# Editing a nanobody against TusD

The target is TusD, a sulfurtransferase complex subunit from a Gammaproteobacteria bacterium. The site spans helical surface, a strand and the loop that follows it. The binder is a 124-residue nanobody.

Target sequence: MTTFVCINNLSDFSNDLESPKIFVKERLSGEKISGLFFYSNAVNEFLNEARLTEWLEYSLSEEIPVYACRNSLIKRNISEKINPLINVVGLGQLIEGVLNNNKTIVIGSL

Starting nanobody: QVQLQESGGGLVQTGGSLRLSCKASGRTYGVFAMAWSRQAPGKQREFVASIFLRDGTTYYSGSVKGRFTVSRDNAKETVYLQMNDLKPEDSAVYYCAAAALYPRYPGYEIYIYWGRGTQVTVSS

Here is the predicted structure of the unmutated complex.
């Protein structure tokens, strides 16, 4: 049983000292995560070099792919070539992520 | 919970057309999107098309774009898949799916409900 995670806003968590590992432990405890899909304002996490590094370290240690929405990056003038470990994808990957998992958790607003 | 009933499958010649229907019933209040996927023997299930129920926005896999059209009738809680210019490669069991949104803390959960499928066979 796997869970796809879509993140559209993390601004409510930007003032915390939480790392990606702590954030996942506190917010997504008990979930077998198949992937993390960042879209909308959440792609701003990748502008902060320290935060980007923490997400990449989390992704590698847990073997959880990290995706970024191409259109969200373009709209915010963020390079699609942020880091080769970030999977820059379109809405097709979002749709496939939702359909290929038993559950999807959305973090942020709708 | 949500129950989905597909219909409209069958045998059709190459180049022909078929229209699938999927009716949703049960606790459909949270359903915001419906989709079609298909699975041929020995292959993984693949996405075909989806539609957002509120605004009618659609998405298609590259293999069916231009040939298939997904549509909705919200009053009947039904979505359709119009399949034109069918090819033997389109032969599969076609599954309807519904995405339902539920609140959680923090954020929301999306659950996917699946129908039992309907067979489409395209003969050469």
């Amino acid at each position: 049983m796997t869970t796809f995670v879509c993140i559209n806003n993390l601004s409510d968590f930007s003032n915390d000292l939480e790392s990606p590992k702590i954030f996942v432990k506190e917010r997504l405890s008990g979930e077998k995560i198949s992937g993390l899909f960042f879209y909308s304002n959440a792609v701003n996490e990748f502008l902060n070099e320290a935060r980007l590094t923490e997400w990449l370290e989390y992704s590698l240690s847990e073997e959880i792919p990290v995706y970024a929405c191409r259109n969200s990056l373009i709209k915010r003038n963020i390079s699609e070539k942020i880091n080769p470990l970030i999977n820059v994808v379109g809405l097709g990957q979002l749709i496939e992520g939702v359909l290929n998992n038993n559950k999807t958790i959305v973090i942020g607003s709708l | 919970q949500v129950q989905l009933q597909e219909s409209g499958g069958g045998l059709v010649q190459t180049g022909g057309s078929l229209r699938l229907s999927c009716k949703a019933s049960g606790r459909t209040y949270g359903v915001f999107a419906m989709a079609w996927s298909r699975q041929a023997p020995g292959k993984q299930r693949e996405f075909v098309a989806s539609i957002f129920l509120r605004d009618g926005t659609t998405y298609y896999s590259g293999s069916v774009k231009g040939r298939f059209t997904v549509s909705r009738d919200n009053a009947k809680e039904t979505v359709y898949l119009q399949m034109n210019d069918l090819k033997p490669e389109d032969s599969a069991v076609y599954y309807c799916a519904a995405a339902a949104l539920y609140p959680r803390y923090p954020g929301y959960e999306i659950y996917i409900y699946w129908g039992r499928g309907t067979q489409v066979t395209v003969s050469s």

All structures and binding outcomes here come from computer prediction, not from measurement. Numbering runs sequentially along each chain, without an antibody scheme, and TusD residues are marked "target".

At the start, the nanobody's CDR3 loop pairs with the target strand through backbone hydrogen bonds, from Y108 to target V106 and from I110 to target T104. Framework F47 and W114 and CDR2 Y59 meet the helix containing target L91, I95 and L99. Each variant is built on the running best and compared with it.

## I112V

In the model, does I112V tighten or loosen the complex?

Prediction: It tightens it greatly and becomes the running best.

In CDR3, valine touches target V98 and L99 just as isoleucine did. Elsewhere, F47 gains contact with target E96, and Y59 with target G92. The smaller side chain may let the nanobody settle closer to the helix.

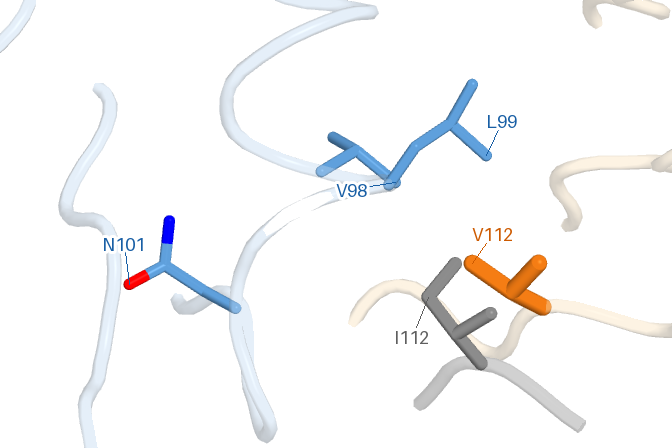
I112V beside target V98, L99 and N101, with the old side chain gray, the new one orange and target residues blue. Dashes in these pictures mark polar contacts in a single prediction; some don't hold up in repeat predictions, and the text doesn't count them.

## Y105G + P106G + G107V

How does Y105G + P106G + G107V fare against the running best?

Prediction: It fares better, and all three edits carry forward.

In this model, CDR3 positions 105 and 106 have no lasting target contact before or after. G107 only grazed target V106, whereas valine rests against target I105, which E109 also gains and R104 loses. Added nonpolar contact or a more flexible loop could help, but no edit is isolated.

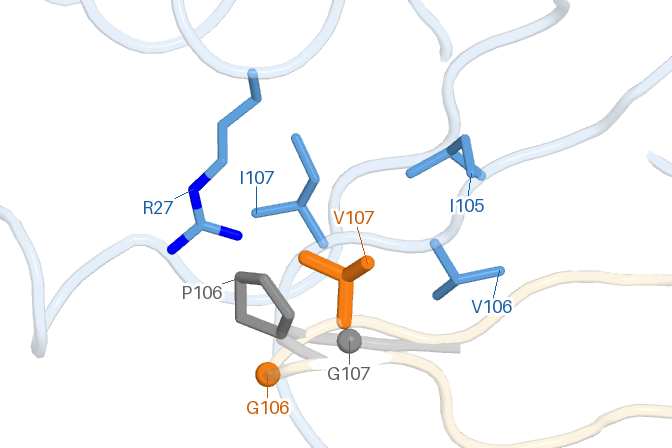
G107V and P106G with target R27, I105, V106 and I107.

## A99L

How does A99L change binding?

Prediction: It boosts binding and joins the running best.

Alanine at this CDR3 position scarcely reaches target V98. Leucine lies against both target I95 and V98, while V112 gives up target V98. The longer side chain probably fills a hydrophobic gap beside the helix.

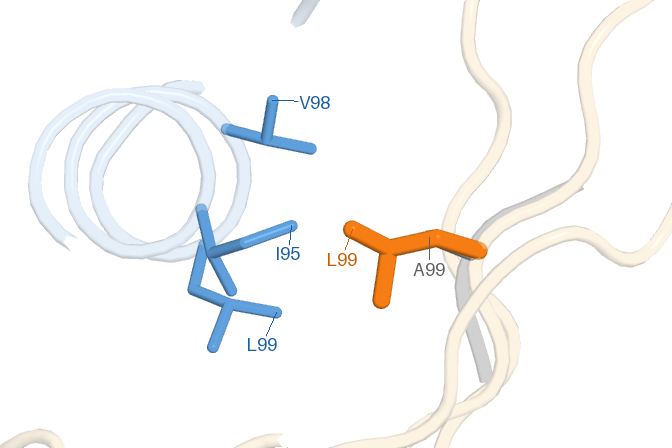
A99L with target I95, V98 and L99.

## Y59L + L99F + I110T

Is Y59L + L99F + I110T deleterious to binding?

Prediction: Yes, severely, so it is dropped.

Leucine at 59 only brushes target L91 and G92, which tyrosine covered. F99 keeps leucine's contacts and adds target L99. T110 keeps the strand pairing and adds a hydrogen bond to the backbone of target T104, but loses target V106. Reduced nonpolar contact at 59 and 110, or crowding at 99, could be responsible.

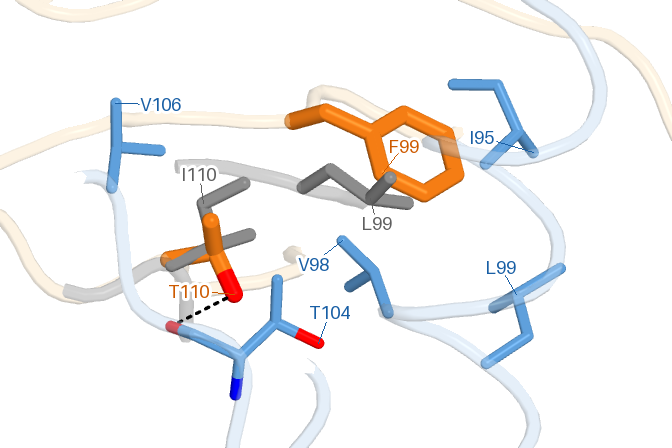
I110T and L99F with target I95, V98, L99, T104 and V106.

## Y59R

Does Y59R gain or lose affinity?

Prediction: It loses a great deal, and tyrosine stays.

Arginine keeps target G92 and forms a salt bridge with target E96, but lets go of target L91. The charge pair apparently cannot replace a ring lying against that leucine.

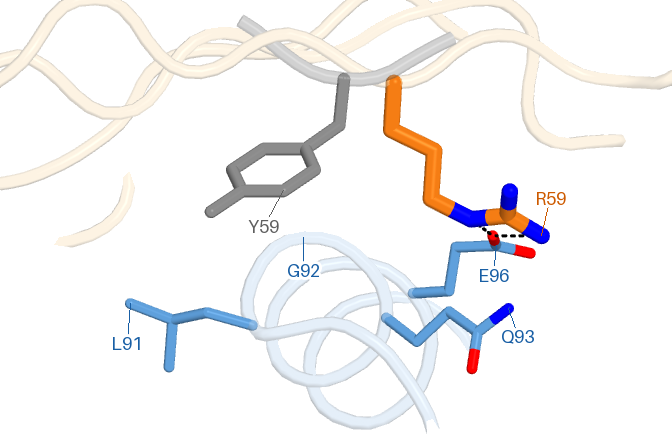
Y59R with target L91, G92, Q93 and E96.

## R104Y

Does R104Y tighten or loosen the modelled complex?

Prediction: Neither, and the running best stands.

In the running best, CDR3 R104 has no stable target contact. Tyrosine hydrogen-bonds to target K103 and leans on it and target I105. These additions bring no clear benefit, perhaps because they lie at the exposed rim.

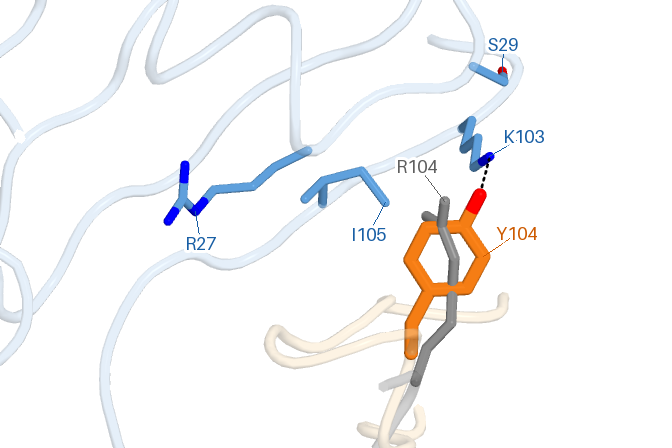
R104Y with target R27, S29, K103 and I105.

## Y59W + A97G + L99P

How does Y59W + A97G + L99P compare with the running best?

Prediction: It fares far worse and is set aside.

Tryptophan hydrogen-bonds to target E96 but, like arginine, loses target L91. In CDR3, G97 loses alanine's faint contact with target L99, while P99 leaves target I95 and hardly reaches V98. Thinner coverage of the helix is a likely cause, and proline may also distort the loop.

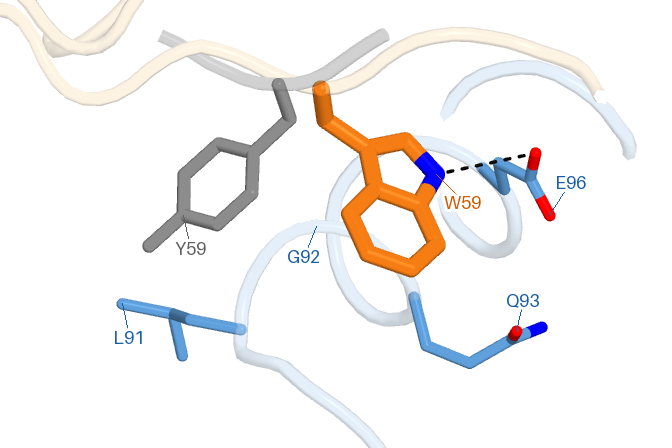
Y59W with target L91, G92, Q93 and E96.

## M34N + L53V + Y111E

What does M34N + L53V + Y111E do to binding?

Prediction: It leaves binding about as it is and is not kept.

These positions lie in CDR1, CDR2 and CDR3, respectively. None holds the target before or after, which plausibly explains the tolerance.

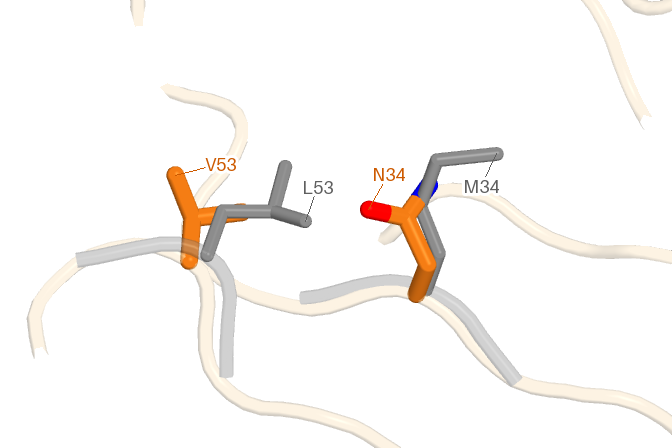
M34N and L53V, with no target residue close enough to draw.

## E109Y

Is E109Y deleterious to binding?

Prediction: Yes, and glutamate stays.

E109 sits between the strand-pairing residues of CDR3, against target K103. Tyrosine keeps that contact and adds target I105, but CDR2 F52 loses target L91 and V107 loses target R27. The ring may shift the binder at a cost elsewhere.

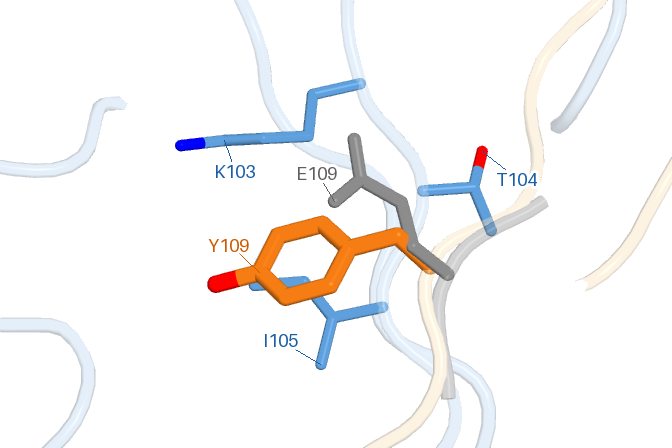
E109Y with target K103, T104 and I105.

## F32G

Does F32G gain or lose affinity?

Prediction: It loses affinity and is discarded.

CDR1 F32 only skims target I95, and glycine makes no firm contact. Yet F52 loses target L91 and I95, and Y59 loses target G92, while Y111 gains target K103 and V112 regains target V98. The phenylalanine may support the neighbouring CDR2.

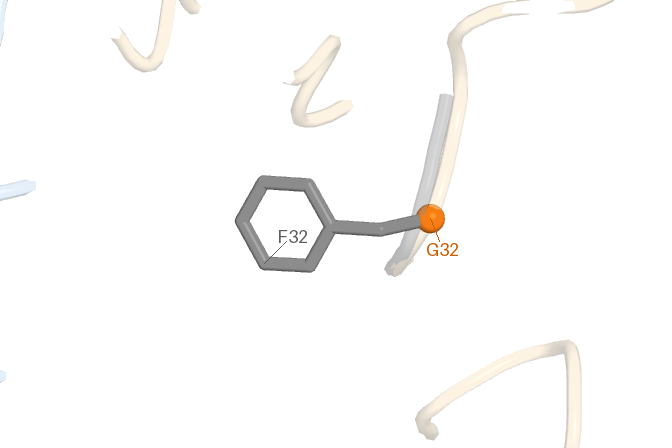
F32G, with the old binder laid onto the new pose and no target residue close enough to draw.

## A35G + L99Q + R104K

Does A35G + L99Q + R104K tighten or loosen the modelled complex?

Prediction: It loosens it greatly and is not adopted.

CDR1 G35 loses alanine's light touch on target I95 and L99. Q99 only grazes target I95, V98 and L99, and position 104 remains out of contact. A polar amide probably suits this hydrophobic patch poorly, though its effect is not isolated.

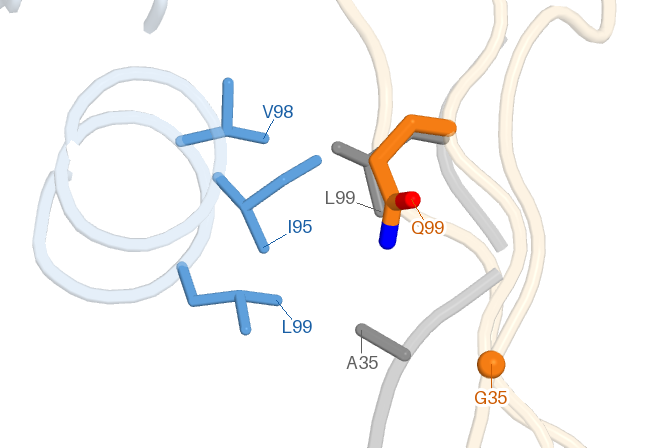
L99Q and A35G with target I95, V98 and L99.

## F32Q + A97V + Y108N

How does F32Q + A97V + Y108N fare against the running best?

Prediction: It fares far worse, so none of it carries forward.

Q32 loses the marginal contact with target I95, and V97 brushes target L99 as alanine did. N108 keeps the strand pairing and hydrogen-bonds to the backbone of target G108, but no longer covers target L110. V112 also loses target L99. Removing either aromatic ring could contribute.

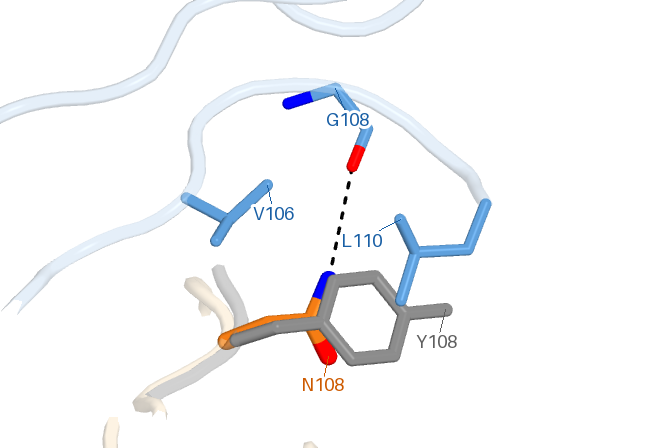
Y108N with target V106, G108 and L110.

## F32H

How does F32H change binding?

Prediction: It erodes binding sharply, and phenylalanine stays.

Histidine loses the slight contact with target I95, and V107 loses target R27. These small changes do not explain so large a drop. As with glycine, a loss of hydrophobic support within the nanobody is possible.

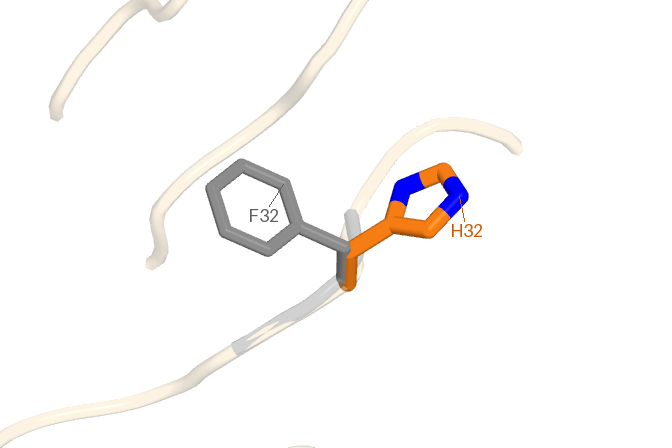
F32H, with the old binder laid onto the new pose and no target residue close enough to draw.

## E109Q

Is E109Q deleterious to binding?

Prediction: No, it is about neutral, and the running best stands.

Glutamine keeps target K103 and adds target I105. It resembles glutamate in shape, so the negative charge seems dispensable.

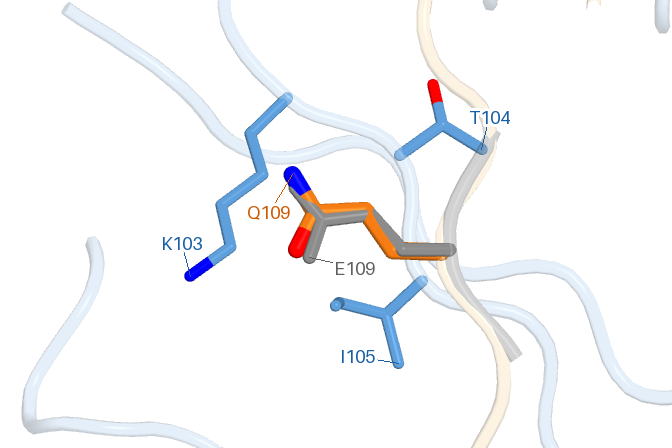
E109Q with target K103, T104 and I105.

## V107D

Does V107D gain or lose affinity?

Prediction: Neither; affinity is roughly conserved, and valine stays.

In the running best, V107 lies against target R27. Aspartate turns this into a salt bridge and also touches target I107. The cost of shedding water from the charges may offset their attraction.

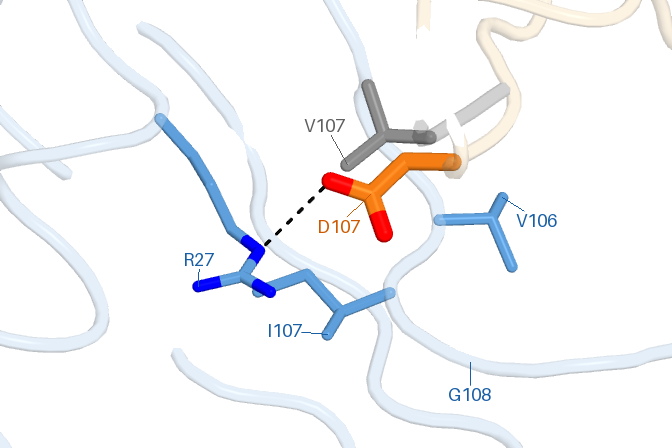
V107D with target R27, V106, I107 and G108.

## R104S

Does R104S tighten or loosen the modelled complex?

Prediction: Neither, and the edit is not kept.

Serine, like arginine, stays clear of the target. Together with R104Y, this suggests that the side chain here matters little.

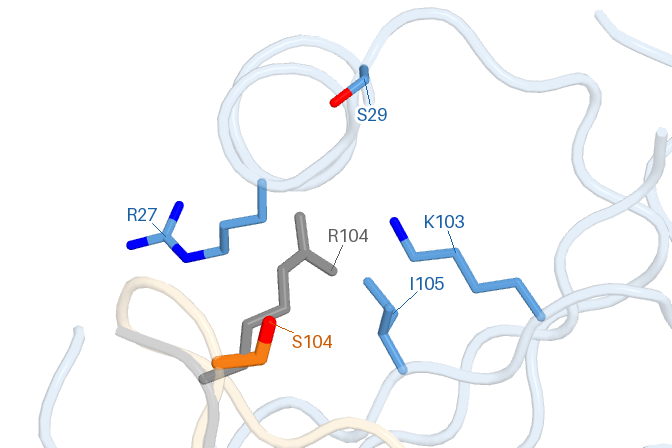
R104S with target R27, S29, K103 and I105.

## E109V

How does E109V fare against the running best?

Prediction: It fares worse and is dropped.

Valine only grazes target K103 and T104. V112 regains target V98, but, as with E109Y, F52 loses target L91 and V107 loses target R27. A flexible polar side chain may fit better here than a branched or aromatic one.

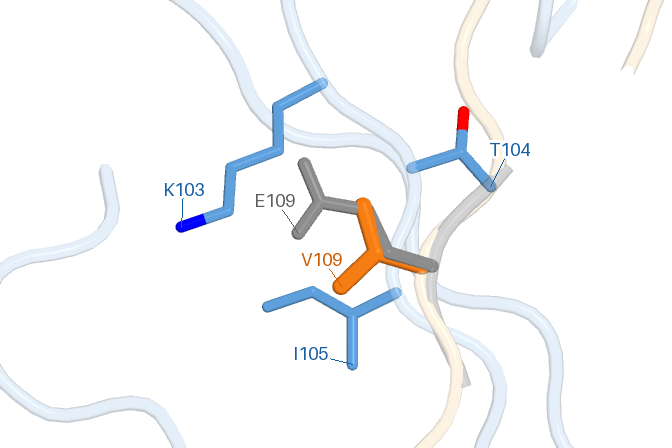
E109V with target K103, T104 and I105.

## The overall best design

The best design carries A99L + Y105G + P106G + G107V + I112V. It is predicted to bind far better than the start, with a confidently modelled interface.

Final nanobody: QVQLQESGGGLVQTGGSLRLSCKASGRTYGVFAMAWSRQAPGKQREFVASIFLRDGTTYYSGSVKGRFTVSRDNAKETVYLQMNDLKPEDSAVYYCAALALYPRGGVYEIYVYWGRGTQVTVSS

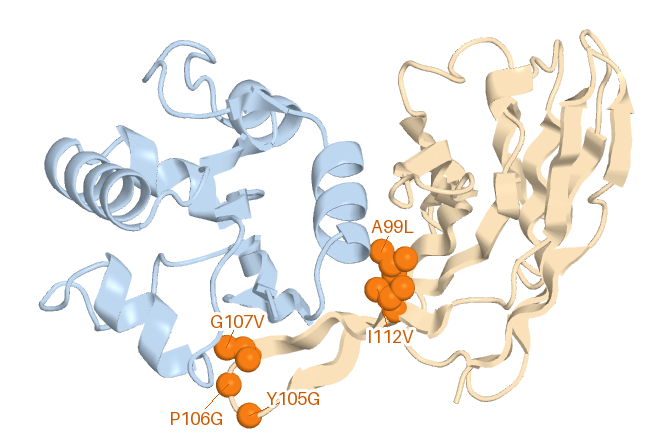
The whole final complex, with the target pale blue, the binder pale orange and side chains that differ from the start as orange spheres.

## What this target wants

The predictions favor close hydrophobic coverage of target L91, I95, V98 and L99. That means leucine at binder position 99, the compact valine at 112 and tyrosine at 59, with F47, S50, F52 and W114 completing the contact. They also favor phenylalanine at 32, although it scarcely meets the target.

Along the strand, the favored design pairs the backbones of Y108 and I110 with target V106 and T104. Their side chains cover target L110 and V98, and L101 adds contact with target V106 and L110. Position 109 suits glutamate or glutamine, 107 accepts valine or aspartate, and 104 is permissive.

The predictions argue against replacing F32, placing tyrosine or valine at 109, and trading nonpolar contact for a salt bridge at 59. Polar residues at 99, 108 and 110, and proline or phenylalanine at 99, also look unpromising, though these appear only in combined edits.